# A minibinder at the strand edge of a DUF7793 protein

The starting design is a 64-residue minibinder that lays its second strand alongside a strand of the target, backbone to backbone, while its first helix rests on the neighbouring surface. The target is a DUF7793 domain-containing protein from Flavobacteriaceae.

Target sequence: MSKMIGFNNAMFWTDEANILYCEFNNDDAGAKLELSLLKSYIAAIIKLCNGKAMPFIIDLKGARGTFSIAAAKYLASNPELEKLKISESYISNTIGTKLLIGFYKRLYDPITPFGVFKDIAAAKKHSLAIKNNLYESN

Starting design: MSDDDDPITVVLHKDGRTWIFIHDSLRAFFRQFPHWRRRIGPTLAAKLLVALDRELLAQRRARQ

Co-folded model of the target and the binder:
């Protein structure tokens, strides 16, 4: 099975705790994530999850640029992806990015639990806590 | 080195697992390489570079 799938500006992988990681790194602040590339990323994520629902960790510390409204809507409403997302933990070290994530989630995906964290360790701790609560709750 | 503009896909198999790296060019591959090394560690990163070299040689042979 695939462990990691990498592209020009993004990497996706899983760990032994079945957490799905996304890391975005690019050098171009004017870059815009178009729908066709987003579809490739979603296909990679679905392949890596291999039918197992997981917490997602989205590392945006190295991300620059934007994405289109069409891409945002497709991401938020993708039915295969919705089955796989237990939660979303975003990693950001800027207030601007934190505000944008909040706006995106309110407009397009108000249901999936999410948080914004300064580093991957905090995001992972939160992700595991959510996963454990789901299995301990009746 | 010879054709930096050619797309490249590098696949590494280890322990029943697969790492797949899909890039528009060798330049794009090496721009992301420090991030991959950080995530997969130096041992797998070295194996990834060996796999890259094999892919580049295969591409040269296919043109000849």
């Amino acid at each position: 099975m695939s462990k990691m799938i990498g592209f020009n500006n993004a990497m996706f992988w899983t760990d032994e705790a079945n957490i799905l990681y996304c890391e975005f790194n690019n050098d171009d602040a004017g870059a815009k994530l178009e729908l066709s590339l987003l579809k490739s990323y979603i296909a990679a994520i679905i392949k890596l999850c291999n039918g197992k629902a997981m917490p997602f960790i989205i590392d945006l510390k190295g991300a620059r640029g934007t994405f289109s409204i069409a891409a945002a809507k497709y991401l938020a409403s993708n039915p295969e992806l919705e089955k796989l997302k237990i939660s979303e933990s975003y990693i950001s070290n800027t207030i601007g990015t934190k505000l944008l994530i909040g706006f995106y989630k309110r407009l397009y995906d108000p249901i999936t639990p999410f948080g914004v964290f300064k580093d991957i360790a905090a995001a992972k701790k939160h992700s595991l806590a959510i996963k454990n609560n789901l299995y301990e709750s009746n | 080195m010879s054709d930096d503009d050619d797309p490249i896909t590098v696949v590494l198999h280890k322990d029943g697992r697969t790492w797949i790296f899909i890039h528009d060019s060798l330049r794009a591959f090496f721009r992301q390489f420090p991030h991959w090394r950080r995530r997969i560690g130096p041992t797998l990163a070295a194996k990834l570079l060996v796999a890259l070299d094999r892919e580049l040689l295969a591409q040269r042979r296919a043109r000849q």

Binder residues 17 to 23 follow the target from M1 to N8. Binder loop residue D24 also meets target N8, and the helix reaches target M11, W13, E23 and N25, among others. All structures and outcomes here are computed from predictions of the interface, not measured. Each variant makes one substitution in the running best and is compared with it.

## Charged side chains on the helix

Binder R38 forms a salt bridge with target E23. What happens with R38K, which keeps the charge on a different side chain?

The variant ranks higher and becomes the running best. K38 makes no steady contact with the target, so the contacts do not explain the gain. The old bridge may be dispensable because binder R39 also pairs with target E23.

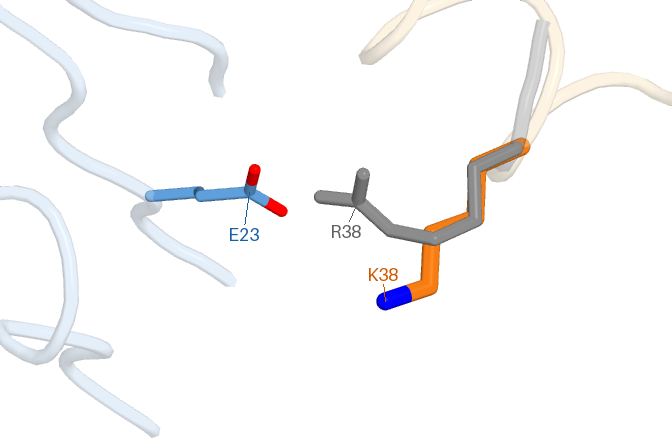
Binder R38K beside target E23, with the old side chain gray, the new one orange and the target in blue. Dashes in these pictures mark polar contacts in a single prediction; the description keeps to bonds found in a majority of the models.

Nearer the start of the helix, binder R31 hydrogen-bonds to target N9. How does the same exchange, R31K, fare here?

It ranks far lower, and R31 stays. The binder can no longer be placed reliably on the target. Arginine reaches farther than lysine and offers more hydrogen-bond donors, which may matter at this target loop.

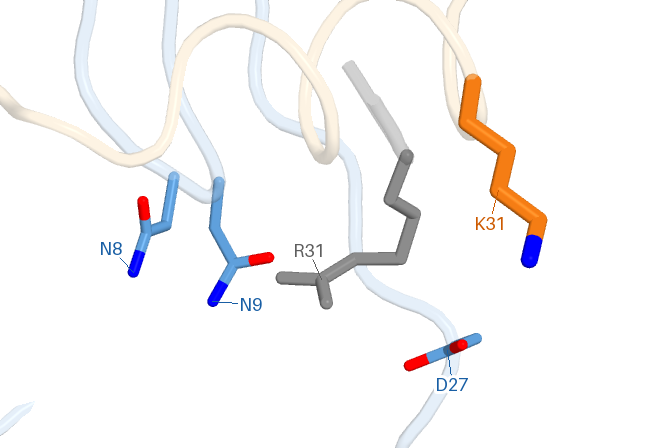
Binder R31K with target N8, N9 and D27.

## Around the target's N8 loop

Binder H23 lies against target F7 and hydrogen-bonds to target N8. What does the purely hydrophobic side chain of H23I do?

The substitution is predicted to be severely damaging and is dropped. No dependable arrangement of the complex emerges. Isoleucine could plausibly cover a phenylalanine, but its side chain cannot hydrogen-bond, suggesting that histidine's polar ring matters here.

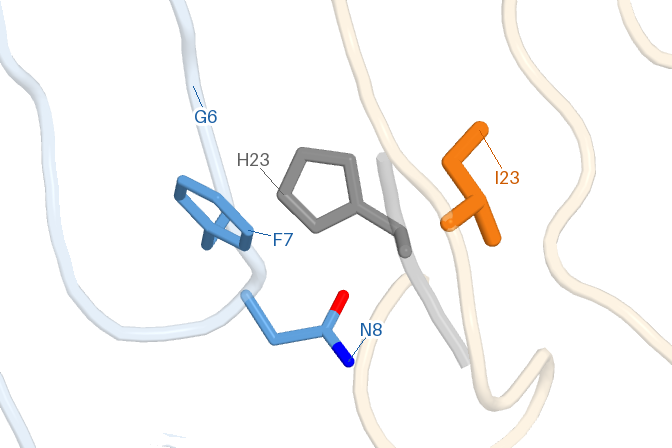
Binder H23I with target G6, F7 and N8.

From the helix, binder Q32 touches target N8 and hydrogen-bonds to the target backbone at N8 and N25. What follows from Q32S, which is smaller but still polar?

The modelled interaction gets much weaker, so glutamine is kept. The binder's position becomes uncertain. Serine is probably too short to span the gap from the helix to the target backbone.

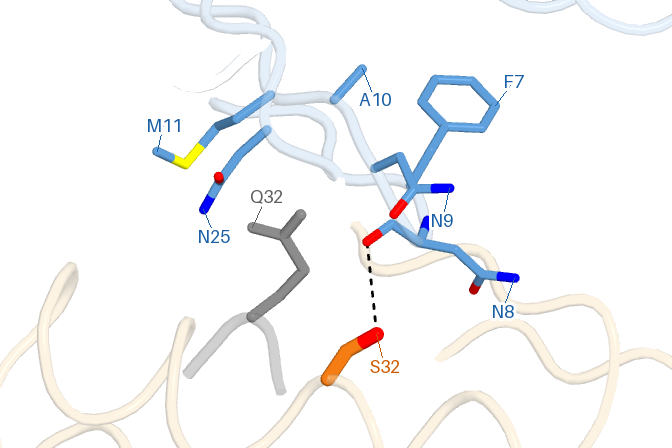
Binder Q32S with target F7, N8, N9, A10, M11 and N25.

Binder D24 rests against target N8 and hydrogen-bonds to it through both backbone and side chain. How does a serine do in this loop, as D24S?

This variant ranks higher, and D24S joins R38K in the running best. S24 keeps both kinds of hydrogen bond, though the packing against target N8 goes. A small hydroxyl seems sufficient at this range, and it may avoid the cost of partly shielding a charge from water.

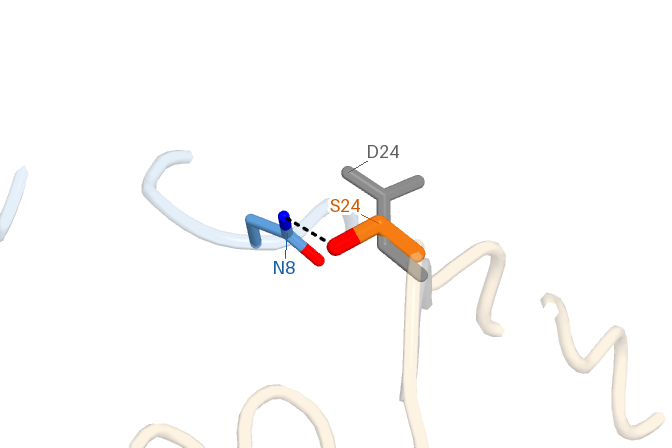
Binder D24S beside target N8.

## The helix over the target's sheet

Binder W36 sets its large ring against target M11. What is the effect of W36I, a smaller, branched hydrophobic residue?

The variant ranks far below the running best and is set aside. There is no trustworthy placement from which to read new contacts. Removing so much bulk may unsettle the way the helix sits in this particular sequence.

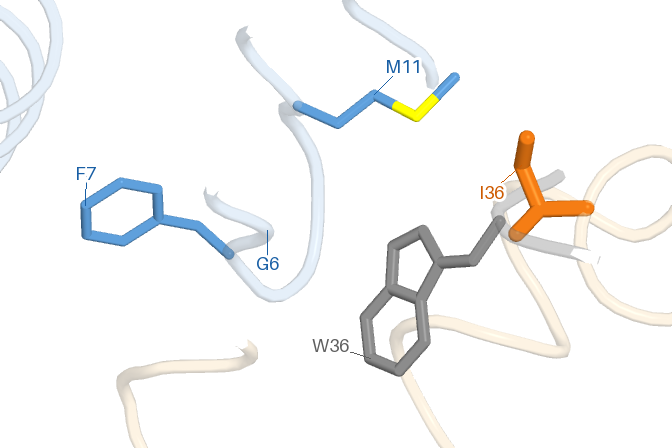
Binder W36I with target G6, F7 and M11.

Next door, binder H35 leans on target N25. Where does H35T rank?

Far lower, and histidine remains. The prediction does not settle on a bound arrangement. Threonine has less reach than histidine, and its branching near the backbone is less suited to a helix; either could contribute.

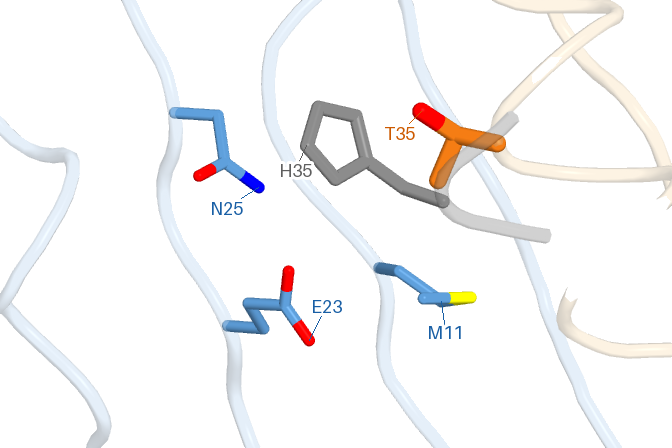
Binder H35T with target M11, E23 and N25.

## The paired strand and the adjoining helix

Binder I20 pairs its backbone with target M4 and G6, while its side chain touches target I5. What comes of swapping in an unbranched chain with I20M?

The modelled interaction gets stronger, and I20M is carried forward. M20 preserves the backbone pairing but gives up the contact with target I5, and binder R39 stops touching target M11. Those losses do not explain the gain, though a flexible methionine may let the paired strands settle more comfortably.

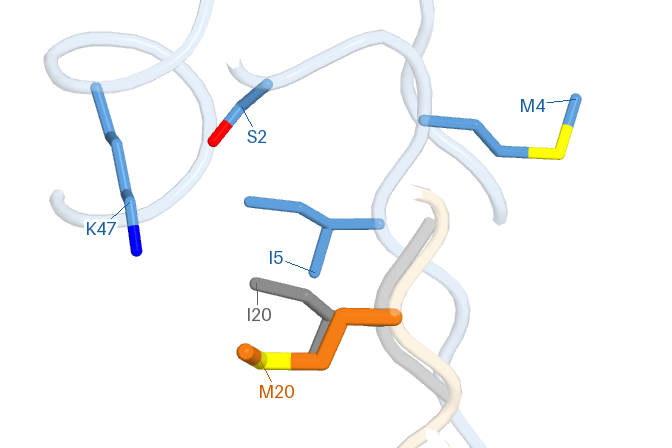
Binder I20M with target S2, M4, I5 and K47.

Binder W19 covers target K3 and M4. How does the smaller aromatic ring of W19F compare?

It ranks lower, so tryptophan stays. F19 touches the same target residues, but elsewhere binder F21 loses target G6 and binder H35 loses target M11, which binder R39 now touches again. The larger ring may help hold strand and helix in a more favorable position.

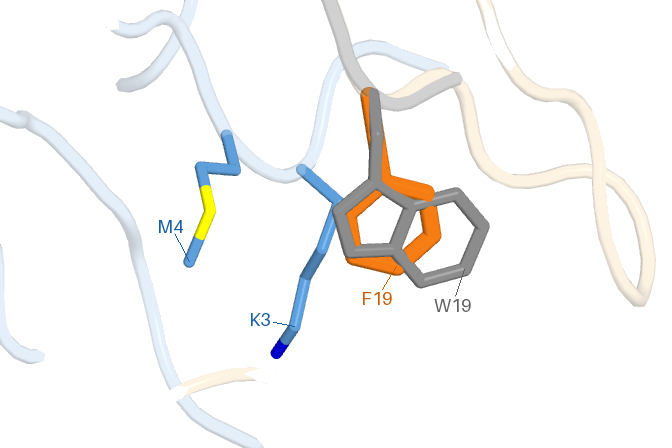
Binder W19F with target K3 and M4.

On the helix, the methyl group of binder A28 sits against target N8. What if A28D puts a carboxylate there?

The change is predicted to be highly damaging and is not kept. The binder has no clear seat on the target. Although aspartate can hydrogen-bond to asparagine, several binder residues already surround target N8, probably leaving little room for a larger, charged group.

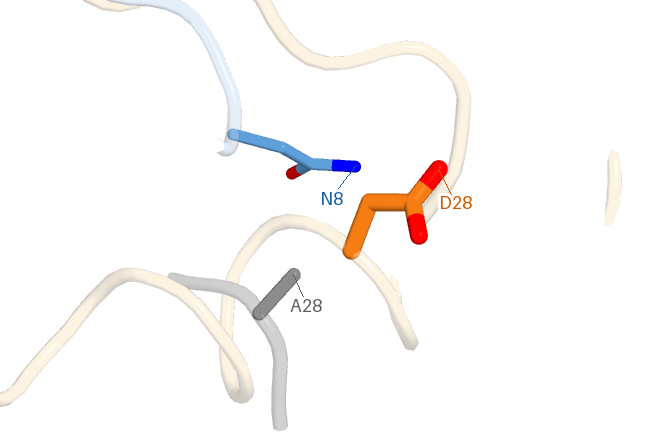
Binder A28D beside target N8.

Binder T18 uses its backbone to hydrogen-bond with the backbone of target M1, K3 and M4. Does the side chain matter when T18Y makes it aromatic?

It does: the variant ranks far lower, and T18 is retained. The complex is too uncertain to interpret in detail. A bulky, rigid ring may be hard to fit beside the target's N-terminus while the backbones stay paired.

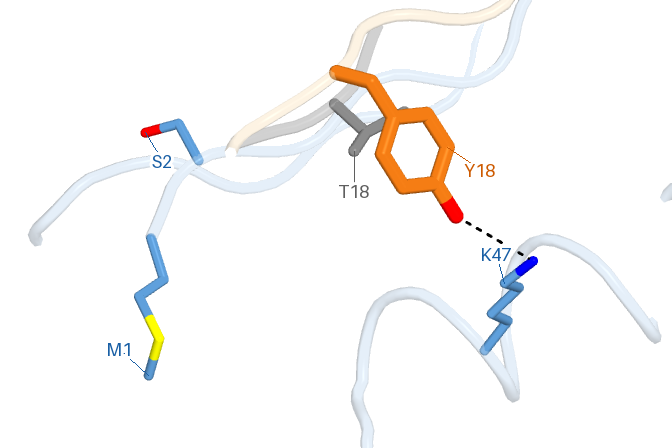
Binder T18Y with target M1, S2 and K47.

Binder W36 still contacts target M11. What does W36I do in the present running best?

This time it is predicted to be advantageous, and it is carried forward. I36 keeps the contact with target M11, and binder R39 gains a salt bridge to target D59. Binder Q32 loses its packing and backbone hydrogen bond at target N8, and binder H35 leaves target M11.

The smaller side chain may allow the helix to shift toward the new salt bridge. The only sequence difference from the earlier W36I variant is I20M, so the effect of this helix substitution appears to depend on a residue in the strand.

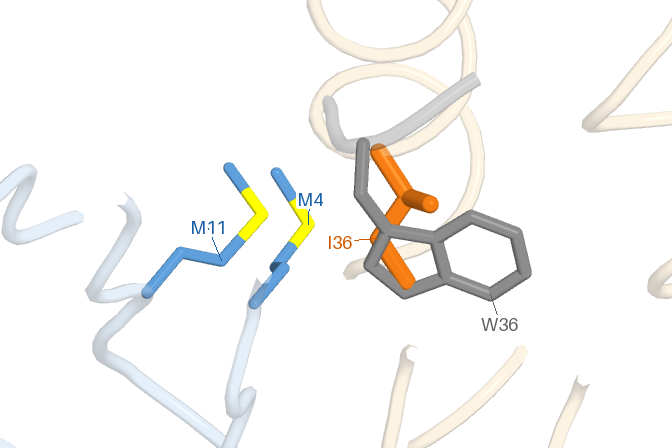
Binder W36I with target M4 and M11.

## Side chains along the paired strand

Binder M20 holds the backbone pairing with target M4 and G6. How does the position respond to another hydrophobic residue, M20F?

The modelled interaction becomes much weaker, and methionine stays. No reliable docking is found. Isoleucine, methionine and phenylalanine are all hydrophobic, so shape is the likelier distinction, with a slender, flexible chain favored over a branch and especially over a ring.

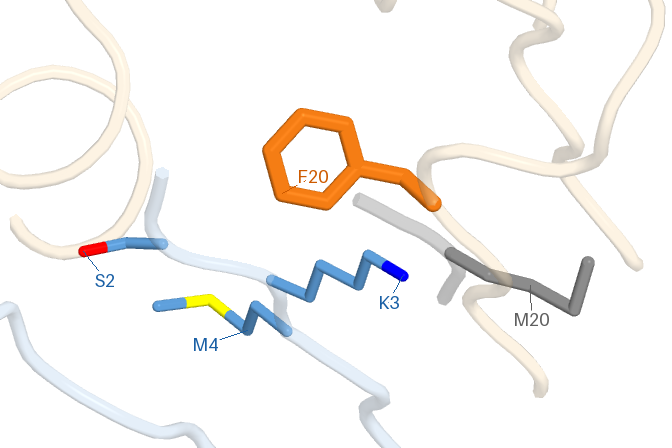
Binder M20F with target S2, K3 and M4.

The ring of binder F21 lies over target M4 and G6. What happens when F21Q replaces it with a polar amide?

The variant ranks far lower and is discarded. Q21 now pairs with the backbone of target M4 and G6, formerly the role of binder position 20, and touches target I5. Binder W19 and H23 pair with target M4 and G6 respectively, while binder G16 and R17 lose contacts with target M1 and K3.

The strand appears to have slipped by one residue. Since glycine has no side chain, target G6 leaves space that the phenylalanine ring may fill, fixing the strands' alignment.

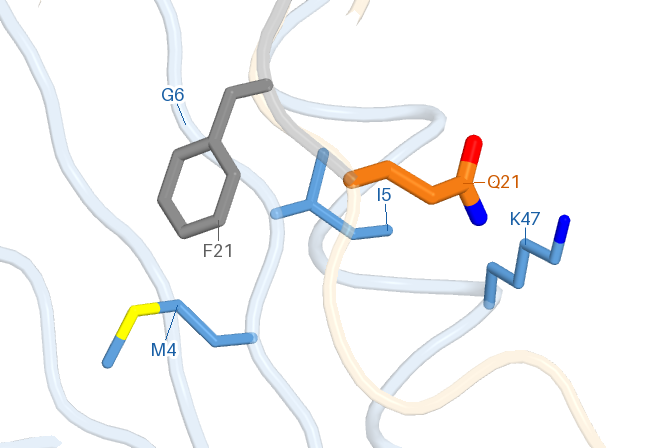
Binder F21Q with target M4, I5, G6 and K47.

With binder F21 back over target M4 and G6, what about the short, acidic side chain of F21D?

This too is predicted to be severely damaging, and F21 remains. Here the binder finds no convincing position. Both replacements remove the ring and add polarity, supporting the inference that this patch favors a hydrophobic cover.

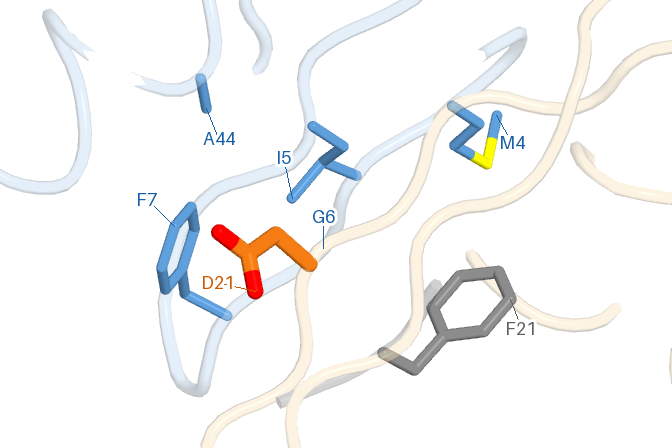
Binder F21D laid onto the earlier design's pose, with target M4, I5, G6, F7 and A44.

Binder T18 is still paired with the backbone of target M1, K3 and M4. What does the longer polar chain of T18Q do?

It is predicted to be tolerated: the rank is about the same, and the running best keeps threonine. Q18 makes the same backbone hydrogen bonds. Flexible glutamine can probably move out of the way where tyrosine cannot.

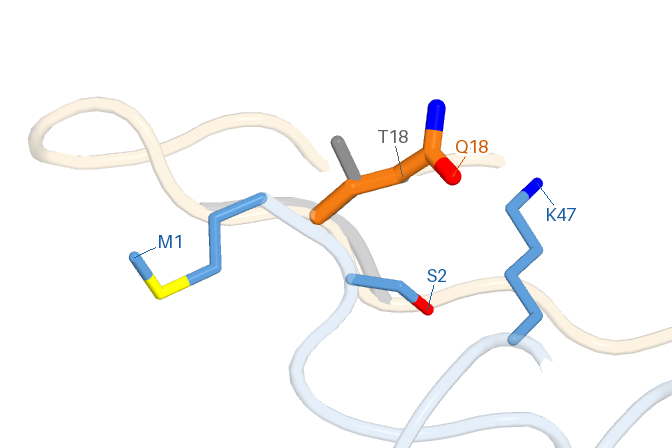
Binder T18Q with target M1, S2 and K47.

Binder I22 pairs with the backbone of target G6 and presses against target F7. How does a negative charge fare there, as I22E?

The variant ranks far lower, leaving I22 in place. Its bound arrangement is unresolved. Glutamate could make the same backbone bond, so the likelier problem is a charged group replacing a hydrophobic one beside the target's aromatic ring.

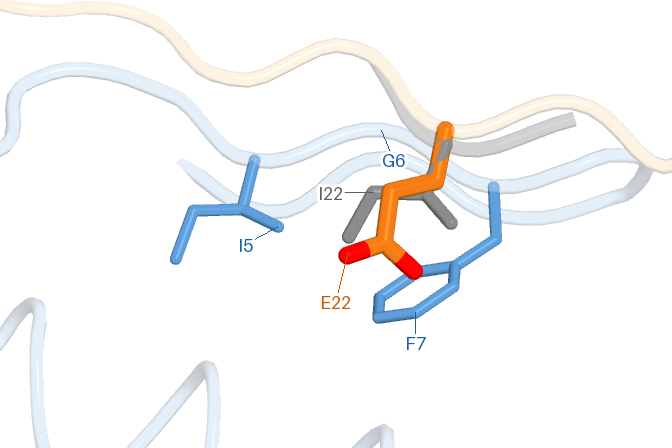
Binder I22E laid onto the earlier design's pose, with target I5, G6 and F7.

## The whole interface

The best design overall carries R38K, D24S, I20M and W36I. It ranks far higher than the start, and its interface is predicted with confidence.

Final design: MSDDDDPITVVLHKDGRTWMFIHSSLRAFFRQFPHIRKRIGPTLAAKLLVALDRELLAQRRARQ

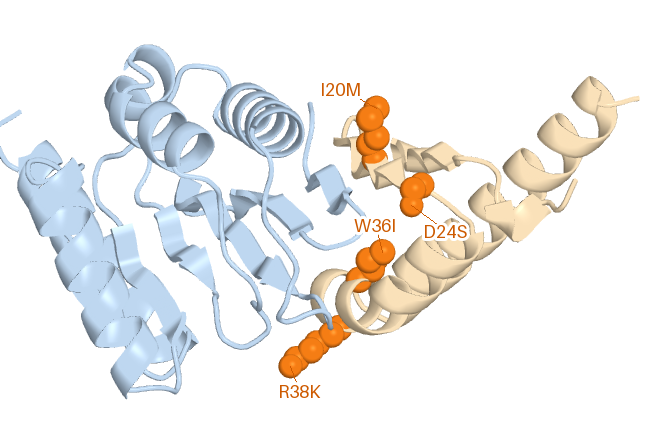
The whole final complex, with the target pale blue, the binder pale orange and the side chains that differ from the start as orange spheres.

What, then, does this target want from a binder? The predictions favor a strand whose backbone pairs with the target from M1 to G6 through binder positions 16, 18, 20 and 22. Threonine or glutamine suits position 18, flexible methionine suits 20, and hydrophobic isoleucine suits 22. Between them, aromatic binder W19 and F21 cover target K3, M4 and G6.

Around target F7, N8 and N9, the predictions favor hydrogen-bonding side chains of suitable reach: histidine at binder position 23, small serine at 24, and long arginine and glutamine at 31 and 32, with a compact alanine at 28. Farther along the helix, binder H35 meets target N25, and I36 meets target M11, where it is favored over tryptophan only alongside binder M20. Position 38 needs no salt bridge. Binder R39 pairs with target E23 and D59 and lies against target W13, while binder I40 touches target M4, though no variant tests either position.

The predictions disfavor aromatic rings at binder positions 18 and 20, a smaller ring at 19, polar replacements at 21, and acidic residues at 22 or 28. They also disfavor isoleucine at 23 and shorter side chains at 31, 32 and 35.